The target is an FCP1 homology domain-containing protein from Candidatus Colwellbacteria.

Target sequence: MSYSLFIFDLDGVLVESWIQNFAQGDFTWLSRKIPLVKHMFLDGAELAERIVGIPPTIKKDIGAWIDENVQRTGILTDRSLFGVEKILLNDSKKDWLNHLAFIQVRESVLNKHMKKPTRQNFFISSHVKPHPKILENLTKTTSHPENVLIVDDNAEFLKIANTSPFCFGTLPISQGTDILNTALNTKLVRTS

Starting nanobody, numbered sequentially along the chain: QVQLQESGGGLVQAGGSLRLSCAASGTGFRVVIMGWYRQAPGKERELVASIKFRGTTNYADSVKGRFTISRDNAKNTVYLQMNSLKPEDTAVYYCAVEIRELPPRVDFGFYWGQGTQVTVSS

Predicted starting complex, target first:
Amino acid sequence: MSYSLFIFDLDGVLVESWIQNFAQGDFTWLSRKIPLVKHMFLDGAELAERIVGIPPTIKKDIGAWIDENVQRTGILTDRSLFGVEKILLNDSKKDWLNHLAFIQVRESVLNKHMKKPTRQNFFISSHVKPHPKILENLTKTTSHPENVLIVDDNAEFLKIANTSPFCFGTLPISQGTDILNTALNTKLVRTS
Amino acid sequence: QVQLQESGGGLVQAGGSLRLSCAASGTGFRVVIMGWYRQAPGKERELVASIKFRGTTNYADSVKGRFTISRDNAKNTVYLQMNSLKPEDTAVYYCAVEIRELPPRVDFGFYWGQGTQVTVSS
Repeated sequence: MSYSLFIFDLDGVLVESWIQNFAQGDFTWLSRKIPLVKHMFLDGAELAERIVGIPPTIKKDIGAWIDENVQRTGILTDRSLFGVEKILLNDSKKDWLNHLAFIQVRESVLNKHMKKPTRQNFFISSHVKPHPKILENLTKTTSHPENVLIVDDNAEFLKIANTSPFCFGTLPISQGTDILNTALNTKLVRTS
Repeated sequence: QVQLQESGGGLVQAGGSLRLSCAASGTGFRVVIMGWYRQAPGKERELVASIKFRGTTNYADSVKGRFTISRDNAKNTVYLQMNSLKPEDTAVYYCAVEIRELPPRVDFGFYWGQGTQVTVSS
């Protein structure tokens, strides 16, 4: 199966961060039932990360690949724009905001004073994974969801993304970097 | 929508050189990868060289060290400098591009040129 567009989660996929454990934990079932509660926990986690003063670092191999493939890469994350820009600036990747094919971040009070990118295919979602509405913007950007690979560590989100009505390609990051590297190394090999 | 304009083919003696050019023109797209394929009589079409947006190149083993691919992103043009040509390089050379539609769409398309004959006489 050949993919043309790659959509990455940030936490747990492009970066290692303590937020990934917080967002995936079953420690607050209330946050799964009441979206505002989950937003509050995610905002709190991002603020705590800022106070510690050490933003997570983009994994070098994937980051280098994205640098060479920005036009076929996107980010779909529950992080706020504030959190995303902090990570990108720390790794000297702020140009990704201008060149990635697709960017979607979470609506947050942390975004209030951020300068939003003035580009197409930049979205702010009021929903968090695994809510199916988080996929609406990506769905509108492609006629060929089967050629899009979503790489994430949220199994419920991937199941929703892979099945009707969305039908995206999906890859759990837990299946290892070797499978991902194979998917990313598709050559320009199209015959008539 | 996308149009490919190839030039530079022809007849050359073994040991000679040719430079192929291919310009991608039109609106509503961004060029992602550009490259060259070739097809000799009775053989399958094969990749010769490709170049990504940021300049990463890939070459067939049979042309490494002899051919150089380059691109001018401002003109959406790819070049193939072919040196030390051999009779085995005789083929129809096809420009190939992968494009992405401009936002809001992110769909991709793959396009061929009409081909240009390269003939290397011994």

All structures and binding changes here are computed predictions, not laboratory measurements.

## Round 1: R54N/F108W

The binder's R54, in CDR2, forms a salt bridge with target D95, while F108, in CDR3, rests against target S4, L5 and R72. What is the expected affinity change for R54N/F108W?

Prediction: A large decrease. The variant has no reliable placement on the target. Asparagine probably forfeits the salt bridge, and tryptophan may be too bulky. The starting design remains the incumbent, the best so far.

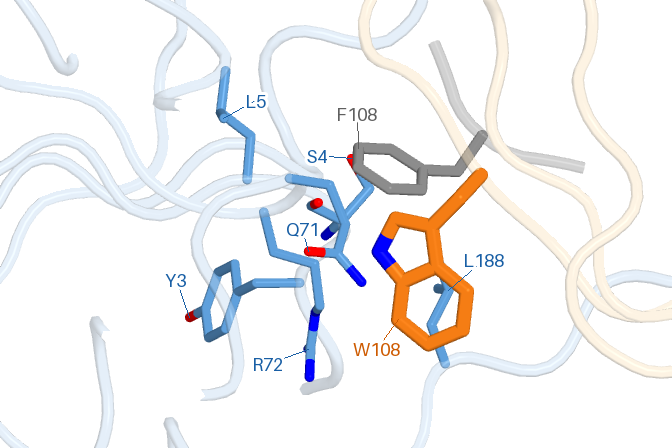
F108W beside target S4, L5 and R72, with the old side chain gray, the new one orange and target residues blue. Only one of the repeated predictions is pictured each time, with dashes for its possible hydrogen bonds; the text goes by what most predictions agree on, which may be fewer bonds.

## Round 2: V32I/K52T

V32, in CDR1, touches target Q71, and K52, in CDR2, hydrogen-bonds to target N69. Is V32I/K52T estimated to strengthen, weaken or preserve binding?

Prediction: It preserves binding. I32 still meets target Q71, while T52 only grazes target E68. The N69 bond appears dispensable here, as does the packing lost between F53 and target Q71 and between R100 and target A101. Neither mutation is kept.

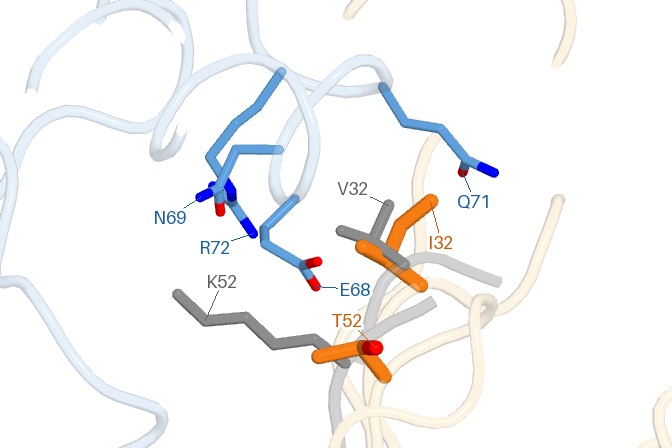
V32I/K52T beside target E68, N69 and Q71.

## Round 3: F53L/D107G

F53, in CDR2, lies against target Q71, and D107, in CDR3, hydrogen-bonds to target T142 and S143. After F53L/D107G, how well is the nanobody expected to bind?

Prediction: Probably far less well. No dependable complex emerges. Glycine cannot supply aspartate's side-chain hydrogen bonds, a plausible cause, though losing the aromatic ring may also matter.

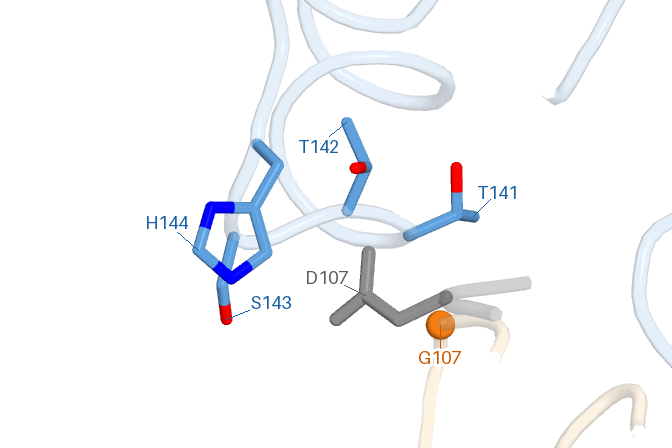
D107G overlaid on the incumbent's pose, near target T142 and S143.

## Round 4: K52T/E101G

K52 bonds to target N69, whereas E101, in CDR3, has no lasting target contact. With K52T/E101G, would predicted binding get stronger?

Prediction: No, it would weaken sharply. The binder's position becomes uncertain. Since K52T is tolerated alongside V32I, suspicion falls on E101G, which may loosen CDR3.

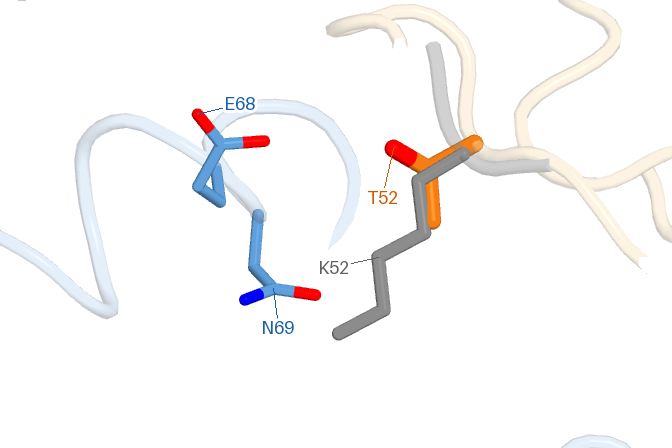
K52T overlaid on the incumbent's pose, near target E68 and N69.

## Round 5: E98P/P103G

In CDR3, E98 forms a salt bridge with target R72, and P103 touches target Q120. Is E98P/P103G predicted to bind worse than the incumbent?

Prediction: Yes, far worse. No clear binding mode remains. Removing the charge pair could be responsible, as could reshaping the loop by adding one proline and removing another.

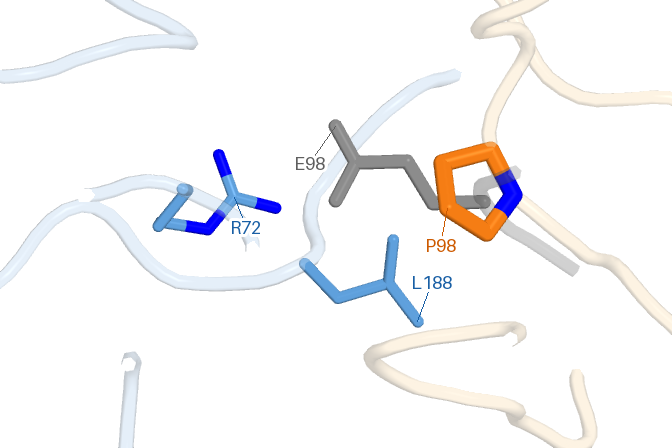
E98P overlaid on the incumbent's pose, near target R72 and L188.

## Round 6: I33T/E98P

I33, in CDR1, sits against target L188, and E98 pairs with target R72. What affinity change is expected for I33T/E98P?

Prediction: A large decrease. The new contacts cannot be trusted. E98P is again a suspect, but threonine also offers the target's leucine less hydrophobic surface.

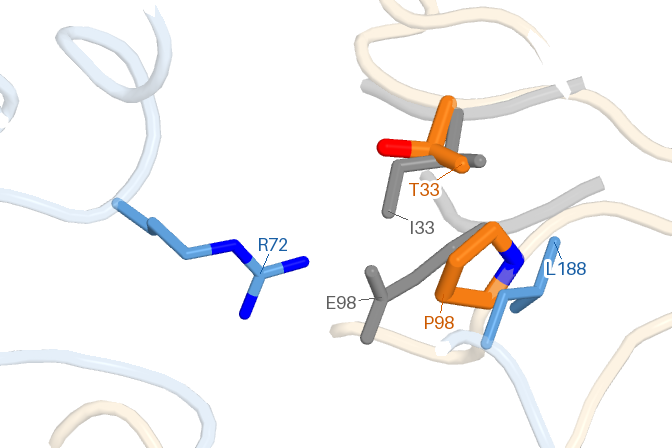
I33T/E98P overlaid on the incumbent's pose, near target R72 and L188.

## Round 7: V32P/R105P

V32 contacts target Q71, and R105, in CDR3, hydrogen-bonds to target S143. By your estimate, does V32P/R105P strengthen, weaken or preserve binding?

Prediction: It weakens binding greatly. The variant finds no convincing fit. Proline restricts the backbone and removes its amide hydrogen, which may distort either loop.

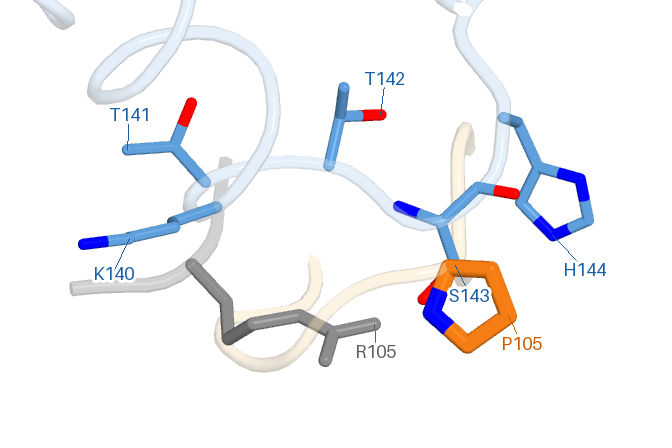
R105P overlaid on the incumbent's pose, near target T141, T142 and S143.

## Round 8: E98Q/V106H

E98 pairs with target R72. V106, in CDR3, nestles against target L5 and T141 and shares a backbone hydrogen bond with the latter. After E98Q/V106H, how well is the design expected to bind?

Prediction: Probably much less well. Its placement is unresolved. Glutamine keeps glutamate's shape without its charge, and histidine may crowd valine's site; either could explain the loss.

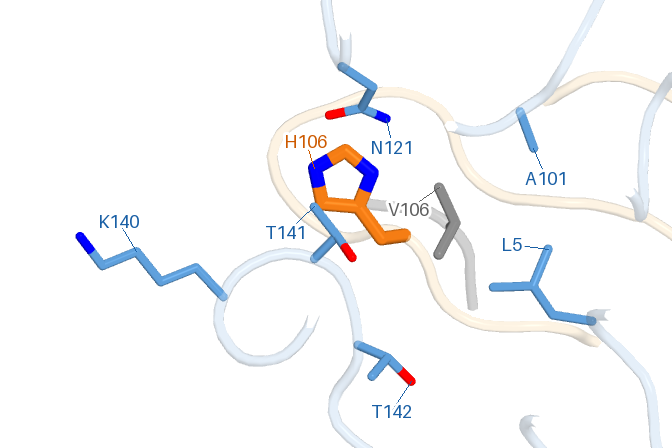
V106H overlaid on the incumbent's pose, near target L5 and T141.

## Round 9: R54W/E98I

R54 and E98 form salt bridges with target D95 and R72, respectively. Would R54W/E98I make modelled binding stronger?

Prediction: No, much weaker. No credible complex results. Hydrophobic side chains replace two charged ones, probably leaving the target's charges poorly compensated.

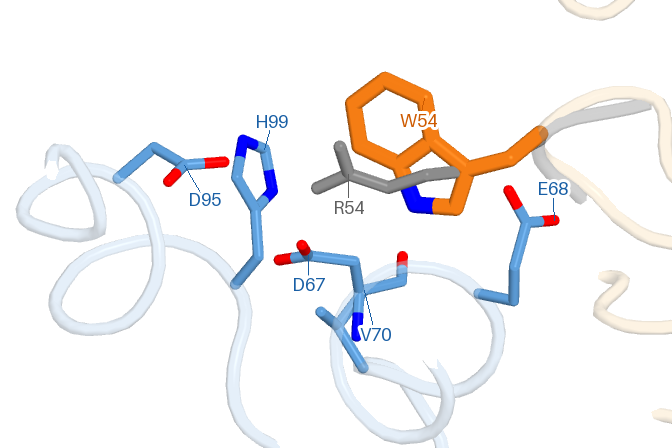
R54W overlaid on the incumbent's pose, near target D67, E68 and D95.

## Round 10: R54N/V106H

R54 reaches the target's acidic D67, E68 and D95, while V106 touches target L5 and T141. Is R54N/V106H expected to bind worse than the incumbent?

Prediction: Yes, much worse. The interface is no longer well defined. Both mutations appear in earlier losses, suggesting a poor fit, but neither is tested alone.

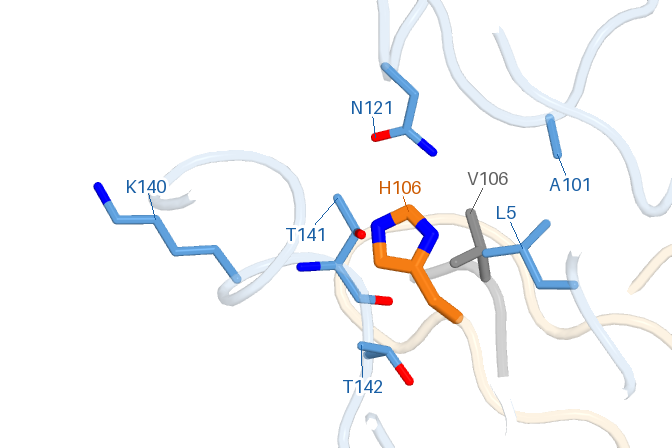
V106H overlaid on the incumbent's pose, near target L5, A101 and T141.

## Round 11: D107N/F108S

D107 bonds to target T142 and S143, and F108 lies against target S4, L5 and R72. What is the expected affinity change for D107N/F108S?

Prediction: A steep decrease. The binder cannot be placed reliably. Neutral asparagine may accept weaker hydrogen bonds from the target's hydroxyls, and serine cannot fill a phenyl ring's space.

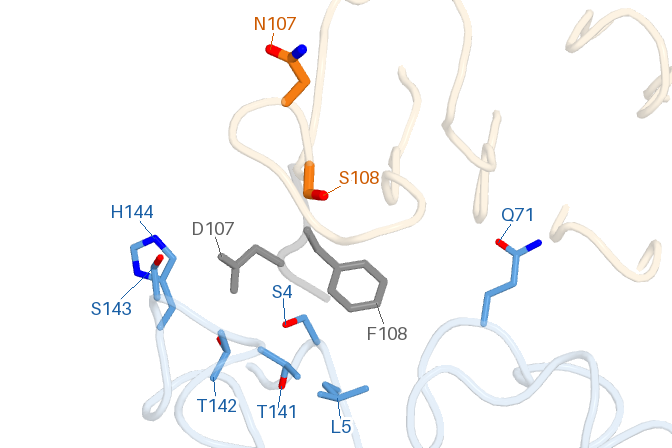
D107N/F108S overlaid on the incumbent's pose, near target S4, L5, T142 and S143.

## Round 12: R54K/P103D

R54 pairs with target D95 and bonds to the backbone of target D67; P103 touches target Q120. Is R54K/P103D estimated to strengthen, weaken or preserve binding?

Prediction: It weakens binding severely. The arrangement is uncertain despite the retained positive charge. Lysine may miss arginine's reach and branched hydrogen bonding, or CDR3 may need proline's stiffness.

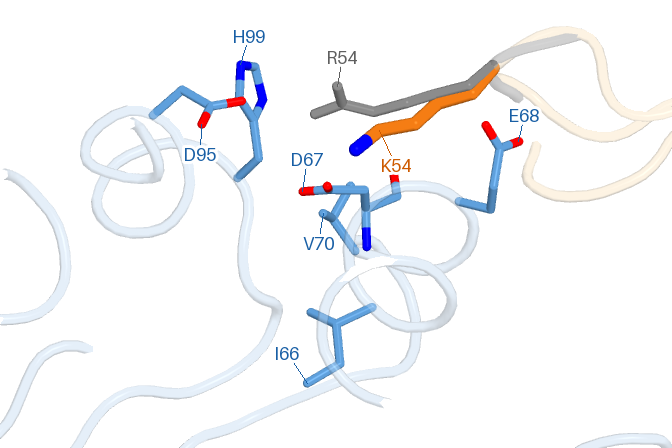
R54K overlaid on the incumbent's pose, near target D67, E68 and D95.

## Round 13: R54W/F108Q

R54 engages the target's acidic patch, and F108 covers target L5 and nearby residues. After R54W/F108Q, how well is the nanobody predicted to bind?

Prediction: Probably far less well. No trustworthy fit appears. The chemistry looks mismatched at both sites: an uncharged ring faces acids, and a polar amide faces leucine.

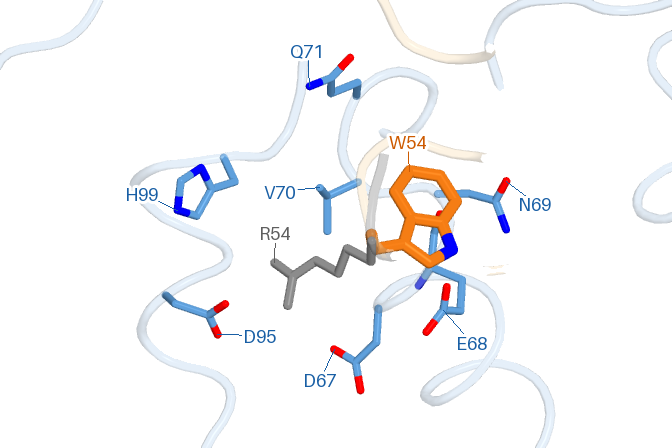
R54W overlaid on the incumbent's pose, near target D67, D95 and H99.

## Round 14: V32Q/S50F

V32 contacts target Q71, and S50, in CDR2, just brushes target L188. With V32Q/S50F, would predicted binding get stronger?

Prediction: No, it would weaken. Q32 still touches target Q71, and F50 only skims target K187 and L188. Elsewhere, F53 leaves target Q71 and R54 loses its salt bridge to target D95, perhaps because the added ring shifts CDR2.

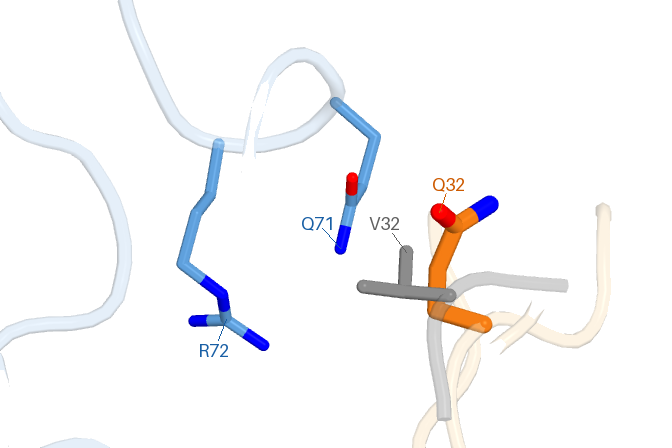
V32Q beside target Q71 and R72.

## Round 15: I99T/R105G

I99, in CDR3, makes no persistent target contact, while R105 bonds to target S143. Is I99T/R105G predicted to bind worse than the incumbent?

Prediction: No, it is about equivalent. T99 remains uninvolved, and G105 hardly reaches target N121 and T141. V106 gains contact with target T142, while F53 loses target Q71. The arginine therefore seems nonessential. The starting design stays the incumbent.

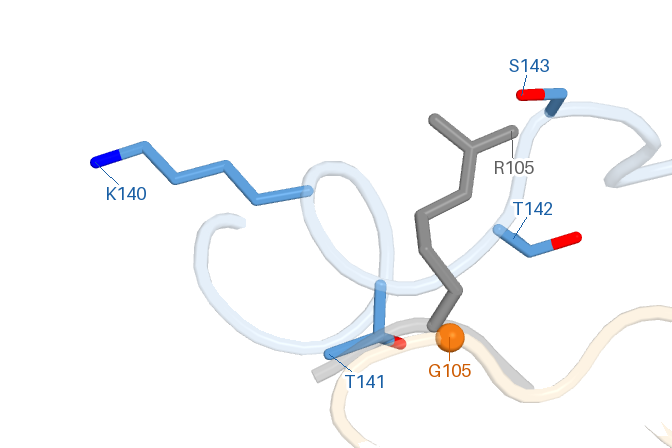
R105G beside target T141, T142 and S143.

## Round 16: R30Q/R105K

R30, in CDR1, leans on target Q71, and R105 bonds to target S143. What affinity change is expected for R30Q/R105K?

Prediction: An increase. Q30 adds a hydrogen bond to target Q71, and K105 keeps the bond to target S143, though R100 loses contact with target A101. Pairing two glutamine amides may explain the gain, but neither mutation is isolated. Both carry forward in the new incumbent.

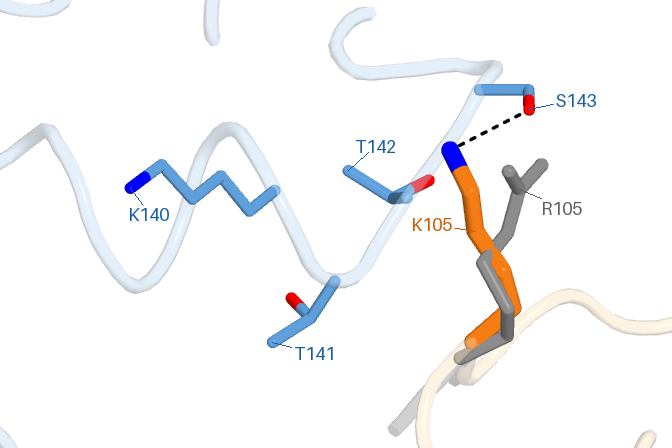
R105K beside target T141, T142 and S143.

## Round 17: L102S/G109L

Neither L102 nor G109, both in CDR3, contacts the target consistently. By your estimate, does L102S/G109L strengthen, weaken or preserve binding?

Prediction: It strengthens binding. Neither new residue makes a steady contact, so the effect may come through loop shape. V31's backbone now bonds to target Q71, S50 settles against target L188, and F53 reaches target H99. K105 loses its bond to target S143, and framework W112 leaves target R190. Both mutations join the incumbent.

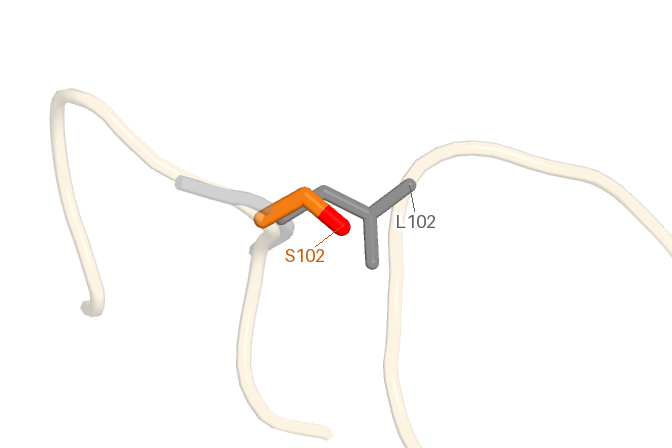
L102S, with no target residue near enough to draw.

## Round 18: R54G/F108L

R54 now forms salt bridges with target D67 and D95, and F108 still meets target S4, L5 and R72. After R54G/F108L, how well is the design expected to bind?

Prediction: Probably far less well. No secure placement remains. Glycine cannot pair with the acids, and leucine, though hydrophobic, may not replace a flat ring. The incumbent stands.

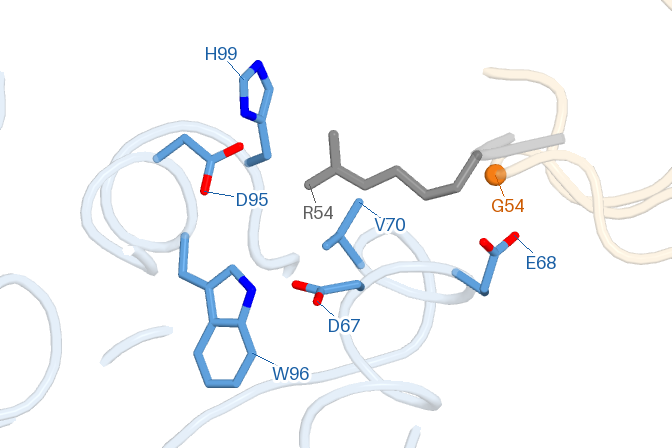
R54G overlaid near target D67, E68 and D95.

## What the predictions favor

The best design carries R30Q/L102S/R105K/G109L and is predicted to bind far better than the start.

Final sequence: QVQLQESGGGLVQAGGSLRLSCAASGTGFQVVIMGWYRQAPGKERELVASIKFRGTTNYADSVKGRFTISRDNAKNTVYLQMNSLKPEDTAVYYCAVEIRESPPKVDFLFYWGQGTQVTVSS

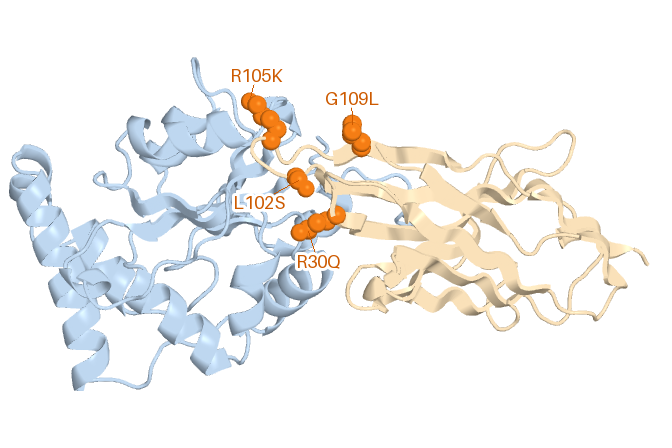
The final complex, with the target pale blue, the binder pale orange and side chains changed from the start as orange spheres.

The predictions favor a binder with complementary charges: arginine at 54 for target D67 and D95, and glutamate at 98 for target R72. In CDR3, they favor a compact valine at 106 against target T141, aspartate at 107 for target T142 and S143, and phenylalanine at 108 against target S4, L5 and R72. Hydrophobic binder residues, including I33 and F110, cover target L188, while Q30 and V31's backbone hydrogen-bond to target Q71.

The room for change appears to lie around this core, at binder positions 30, 102, 105 and 109. The predictions argue against removing the charge pairs, resizing 106 or 108, adding bulk at 50, introducing loop prolines, or putting glycine at 101 or 103. Because every mutation comes with a partner, these single-position preferences remain inferences.